Student: The target is phosphoserine phosphatase 1 from Aneurinibacillus: MKWIWMRHGETKENRERRYLGHYDAPLSASGRQQVEEAAALLGSEQITRVYTSDLLRCVETAAIMTAARQVVPVKIRELRELDFGHWDCNTYEEIMNDDPERAKSWYNNPYTTAPPGGETLSMLGDRVDRFLRTLSLDMQTDETALLVSHGGPIRWFQAAWMTDKIEPFWQMLGVAPAGFFAVRYNGDRWSR

The starting minibinder is: SKRIEKYVKDLEKVAEHEKDEENAEYIEEKLDEILEAYENGEISEEETEKELRAFQIHLAFTL

In silico complex, binder last:
């Protein structure tokens, strides 16, 4: 079985370097164009399933990716970005100016510390892992799933599912907006 | 320090691979700010390491 991970296209808030969690930002015009280019690049892939975060930027990305296909995206809450709580839509500078001690505490260990009113990275990992385990048991060996998600879940997958070592989440390469990569299960792990 | 050198190398690599010129400039400018503060004695070696790590985490979530 093959999984194609895809990050949503660019938003205006991405351009402003704002933390986007559950704030339901739409794609920008350039974000839509990026996704249209990705759709053309993946045009020869026989995608049999599409799963998307239920946030608008991912829903819009999935809609573009499936416009010329016979597959309907399924919305998956577990594929959402980290819940940034009260920091949602803020910049790094705004967070550091507003509550520097809380921000430093979070940057010290985001796995176990949450943004105020948000979730820890371990909580994100647990929900992503639950969905992916269910999906891996449900898919046939000849199927290809497109997973439309965000930088957080993609980096979590890279750190937790693709490497032998426990590497920090933030050291993963991720993907650019509308970027994608394919992975296959070899009987032991997922790899490119 | 070896830790500071590793964070700097990793952040420079992110900037070199960044295709958006504004993002690449942002990374370089912030990195220069942190290192200048350290070189001027405004922040300690431990504070510098924490700021570089925080910036790396910030980039992972926003770029």

Tutor: All structures and binding outcomes here are computed predictions, and none has been measured.

Student: Would one expect N23->T/H58->W/F61->L to bind less well than the starting design?

Tutor: Yes, much weaker binding is predicted. Binder position 23 loses its hydrogen bond to target R17, and position 58 loses its bond to target Y19. The smaller L61 no longer reaches L82 and L121 in the target's hydrophobic pocket. Any of these losses could contribute.

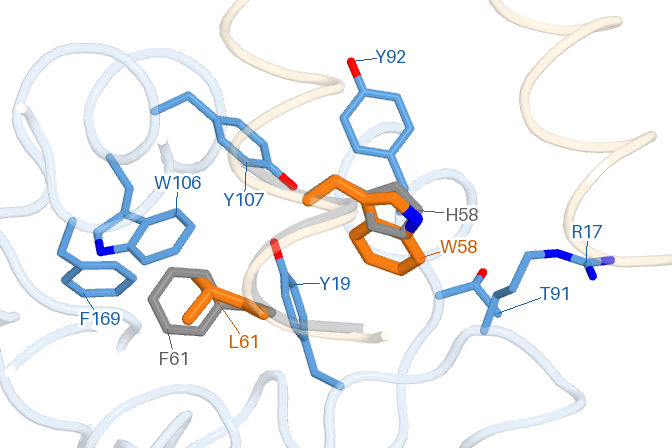
F61->L and H58->W near target Y19, Y92 and W106, with old side chains gray, new ones orange and target residues blue. Each close-up shows one of several predicted models, with close polar atoms joined by dashes; the text goes by what most predictions agree on, which may be fewer bonds.

Student: What's the verdict on E22->D/A54->S/F61->W?

Tutor: Neutral: predicted binding is about the same, so the parent stays. Binder D22 gains a salt bridge to target R15, and S54 adds contact with target Y92. W61 keeps the phenylalanine's partners and also reaches target E81 and G152. The pocket seems to accept a larger aromatic ring, though the changes could offset each other.

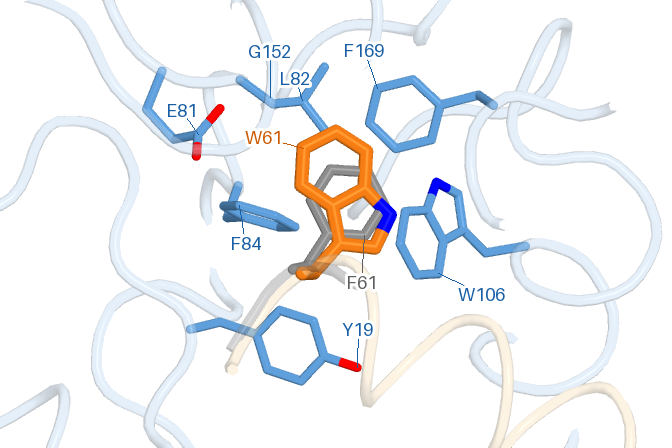
F61->W among target Y19, L82, F84, W106 and F169.

Student: Does Q56->H weaken or strengthen the association?

Tutor: It strengthens it in the prediction, and this becomes the parent. The glutamine simply rests against target W170. Histidine keeps that contact, hydrogen-bonds to W170's backbone and touches neighbouring Q171, which also gains a bond from binder D10. A ring that can both pack and hydrogen-bond appears to suit this spot.

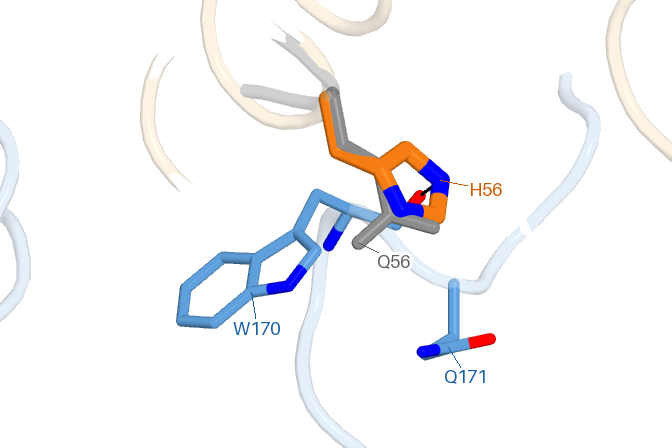
Q56->H beside target W170 and Q171.

Student: Should we anticipate weaker binding from Y26->R/E51->Q/F61->M?

Tutor: Yes, far weaker in the model. Binder Y26 lies against target R17, so arginine there brings positive charges together. M61 trades target L82 for L121 and lacks an aromatic ring, while position 51 loses only a glancing contact with target Y92. Repulsion and a poorer pocket fit are both plausible causes.

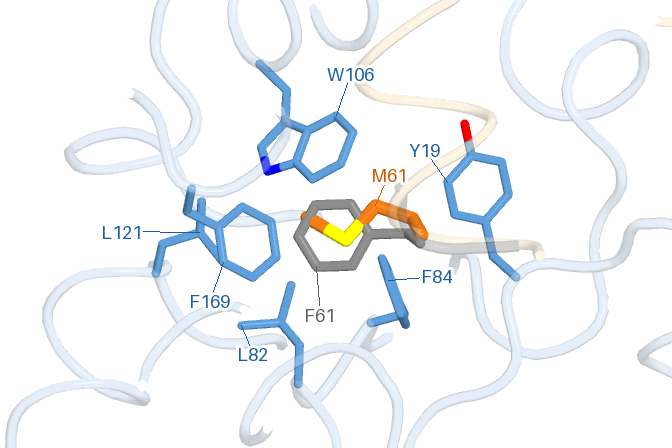
F61->M among target Y19, L82, F84, W106 and L121.

Student: How does I57->F/F61->V/L63->I fare?

Tutor: Unfavourably, with weaker predicted binding. On the binder's third helix, F57 extends to target L121 and F169, but the short V61 loses target L82 and W106. I63 keeps the leucine's contacts. Extra bulk at 57 may not make up for an underfilled pocket at 61.

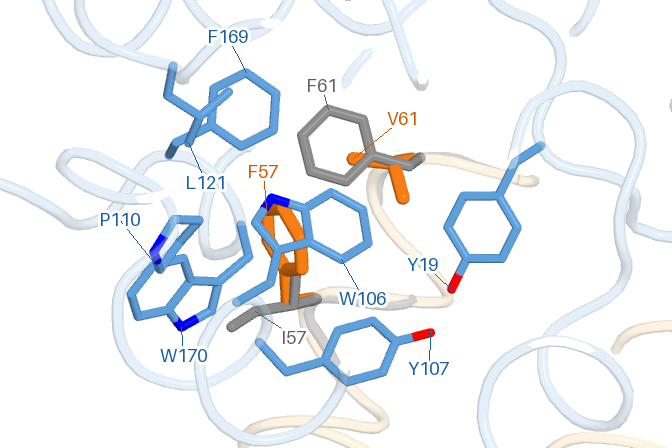
I57->F and F61->V near target Y19, W106, F169 and W170.

Student: Does E22->W/N23->E/T62->Q loosen or tighten the complex?

Tutor: It is predicted to loosen it. Binder W22 packs against target R15 and R17, but gives up a salt bridge to the former and a backbone hydrogen bond with the latter. E23 forms a salt bridge to R17, and Q62 keeps the threonine's partners. Among other shifts, binder L63 loses its backbone bond to target R7. The lost polar contacts may outweigh the gains.

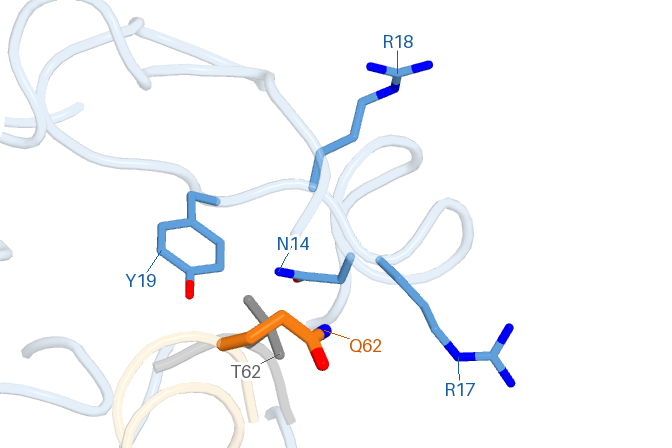
T62->Q beside target R17, R18 and Y19.

Student: Would one expect N23->S/Y26->L/L63->A to fall below the parent?

Tutor: Yes, much weaker binding is expected. Each change withdraws from target R17: binder S23 loses the hydrogen bond, L26 has no steady contact, and A63 retains only its backbone bond to target R7. A new salt bridge from binder E18 to R17 apparently cannot compensate.

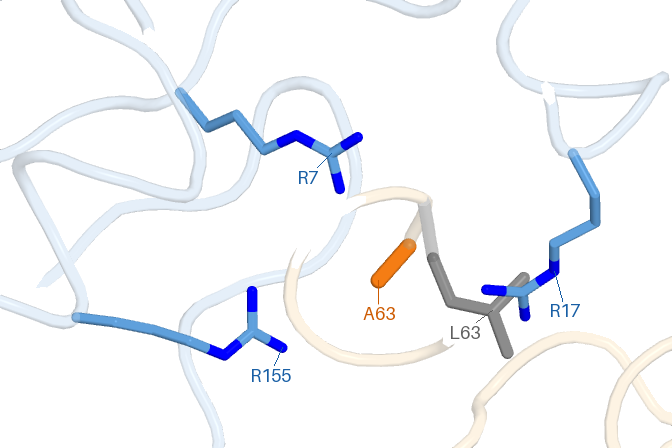
L63->A near target R7, R17 and R155.

Student: What's the verdict on E22->Y/R53->K/H58->L?

Tutor: Unfavourable, with a large predicted loss. Binder K53 preserves the arginine's contacts with target N108 and W170. But Y22 gives up the polar links to target R15 and R17, and L58, though still against target Y19 and Y92, cannot hydrogen-bond to Y19. That makes positions 22 and 58 the likelier causes.

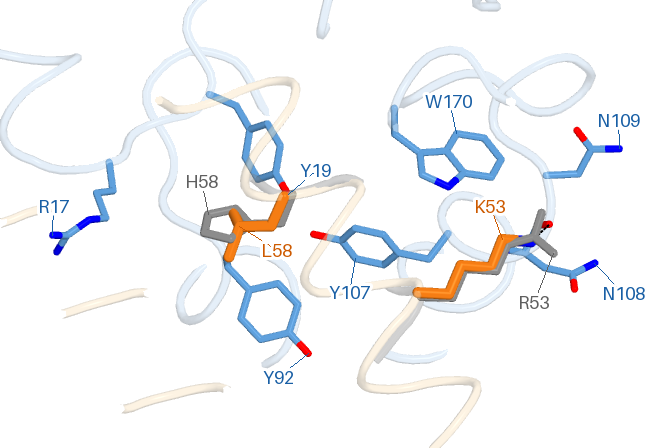
H58->L and R53->K near target Y19, Y92, N108 and W170.

Student: Does I57->L weaken or strengthen binding?

Tutor: It weakens predicted binding. Leucine keeps target W106, Y107, P110 and W170 and adds F169, so its own contacts don't explain the result. However, binder R53, a helical turn away, loses its hold on target N108 and W170. The different branching may disturb that neighbour.

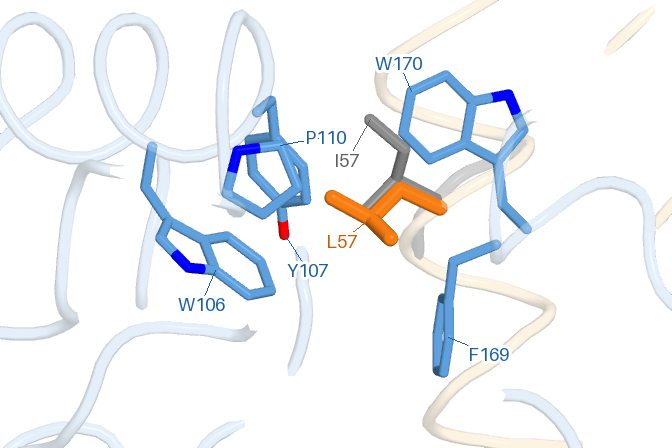
I57->L among target W106, Y107, P110, F169 and W170.

Student: Would one anticipate weaker binding with L63->D?

Tutor: Yes, the prediction is weaker. The binder's terminal residue keeps its backbone bond to target R7 and gains salt bridges to target R7 and R155, but stops packing against R17. Perhaps the new pairs don't repay that loss and the cost of stripping water from a charged group.

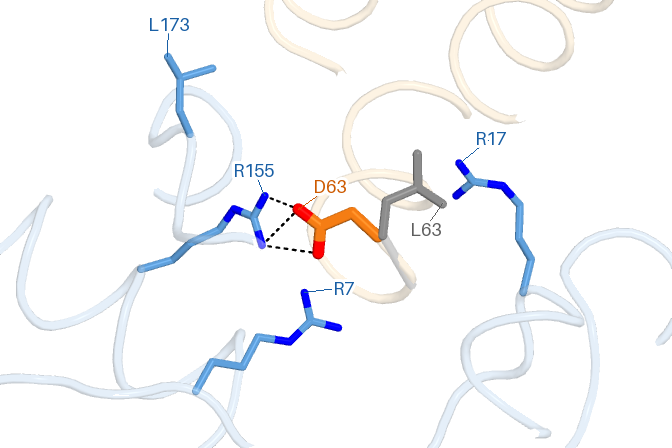
L63->D near target R7, R17 and R155.

Student: What's the verdict on H56->I/H58->L/L63->W?

Tutor: Unfavourable: modelled binding falls sharply. Replacing the binder's histidines removes their hydrogen bonds to target Y19 and the W170 backbone, and binder D10 lets go of target Q171. W63 loses the bond to target R7 and only grazes the surface. Hydrophobic bulk seems a poor substitute for these polar contacts.

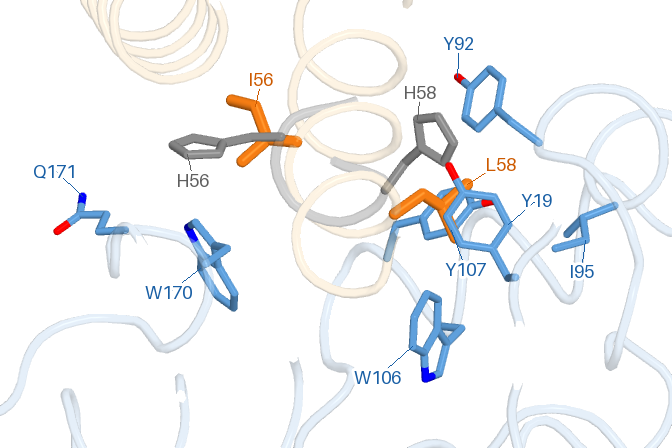
H58->L and H56->I near target Y19, Y92, W170 and Q171.

Student: Does Y26->D weaken or strengthen the association?

Tutor: The model says it weakens it. Aspartate stays against target R17 and adds a salt bridge, while binder L63 loses contact with that arginine. Tyrosine's broad ring may suit R17 better than a small charged group does.

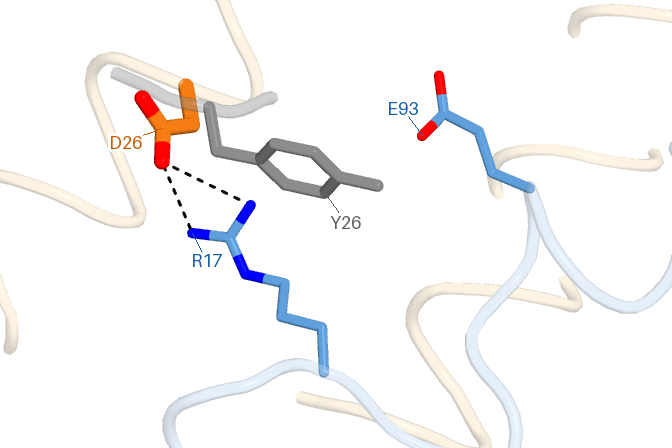
Y26->D near target R17 and E93.

Student: Would one expect K13->R/A54->F/T62->V to bind less well than the parent?

Tutor: No, better binding is predicted, and it becomes the parent. Binder K13, on the first helix, has no steady contact, whereas R13 hydrogen-bonds to target Q171 and its backbone and packs against target L173. F54 extends alanine's contact with target Y107 to K104 and N108. V62 keeps the threonine's partners, target R17 and Y19. Binder R53 and I57 lose some packing, but the wider interface probably outweighs that. No single change can take the credit.

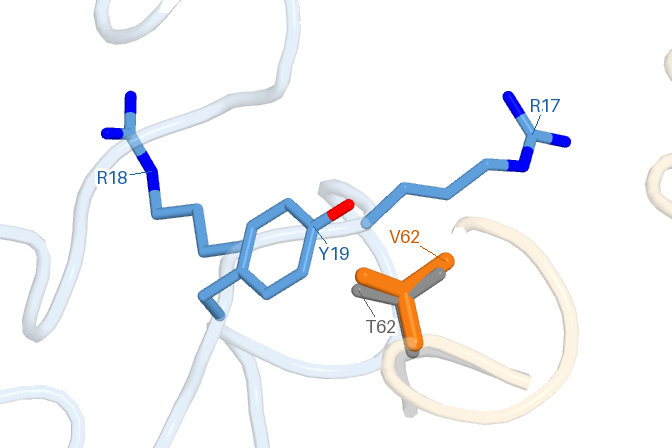
T62->V beside target R17, R18 and Y19.

Student: What's the verdict on F54->L?

Tutor: Neutral: predicted binding is about level, and the parent keeps F54. Leucine still touches target Y107, exchanging target K104 and N108 for Y92. The aromatic ring therefore looks dispensable here.

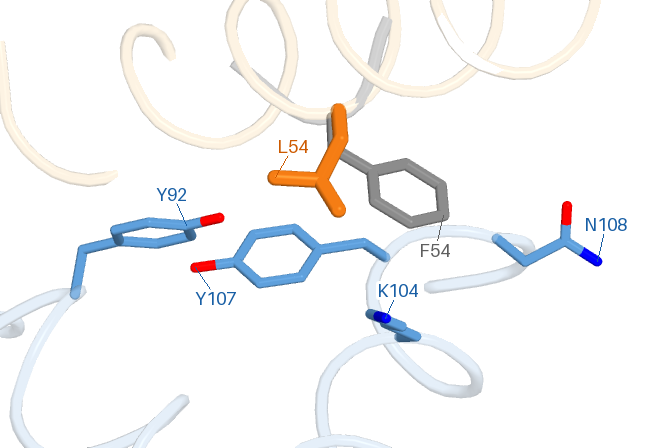
F54->L near target Y92, K104, Y107 and N108.

Student: Does H58->L/A60->E/V62->W weaken or strengthen binding?

Tutor: It greatly weakens predicted binding, and the complex is too uncertain to read new contacts from. In the parent, binder H58 bonds to target Y19, A60 sits against target R155, F169 and W170, and V62 touches target R17 and Y19. A lost hydrogen bond or crowding by larger side chains could be responsible, but that is conjecture.

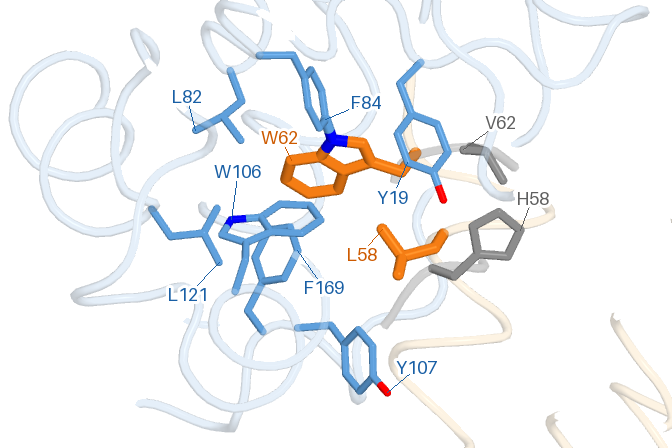
V62->W and H58->L with target Y19, F84, W106 and Y107.

Student: Which design comes out best overall?

Tutor: The one carrying Q56->H and K13->R/A54->F/T62->V. Its predicted binding is far better than the starting design's, with a confidently modelled interface.

Its sequence is: SKRIEKYVKDLERVAEHEKDEENAEYIEEKLDEILEAYENGEISEEETEKELRFFHIHLAFVL

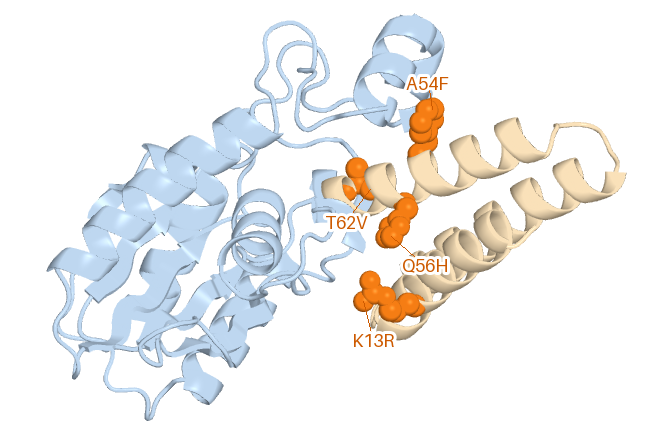
The final complex, with the target pale blue, the binder pale orange and side chains that differ from the start as orange spheres.

Student: So what does this target want from a binder?

Tutor: The predictions favour an interface built on the binder's third helix. Position 61 appears to need a large aromatic residue for the pocket lined by target Y19, L82, F84, W106 and F169. Isoleucine is preferred to leucine at 57, and histidine to glutamine at 56, where it both packs and hydrogen-bonds with target W170. Histidine also looks valuable at 58, bonding to target Y19: every variant replacing it fares much worse, though always alongside other changes.

Around target R17, the predictions favour keeping binder N23, Y26 and L63, with an acidic residue at 22. Position 54 accepts phenylalanine or leucine. Binder R13, reaching target Q171, and the compact A60 and V62 belong to the best design, but their individual worth is untested.

Avoid smaller, nonaromatic residues at 61, positive charge at 26, and trading hydrogen bonds for hydrophobic bulk. Be wary, too, of adding charge just because the target offers arginines: aspartate at either 26 or 63 forms salt bridges yet lowers predicted binding.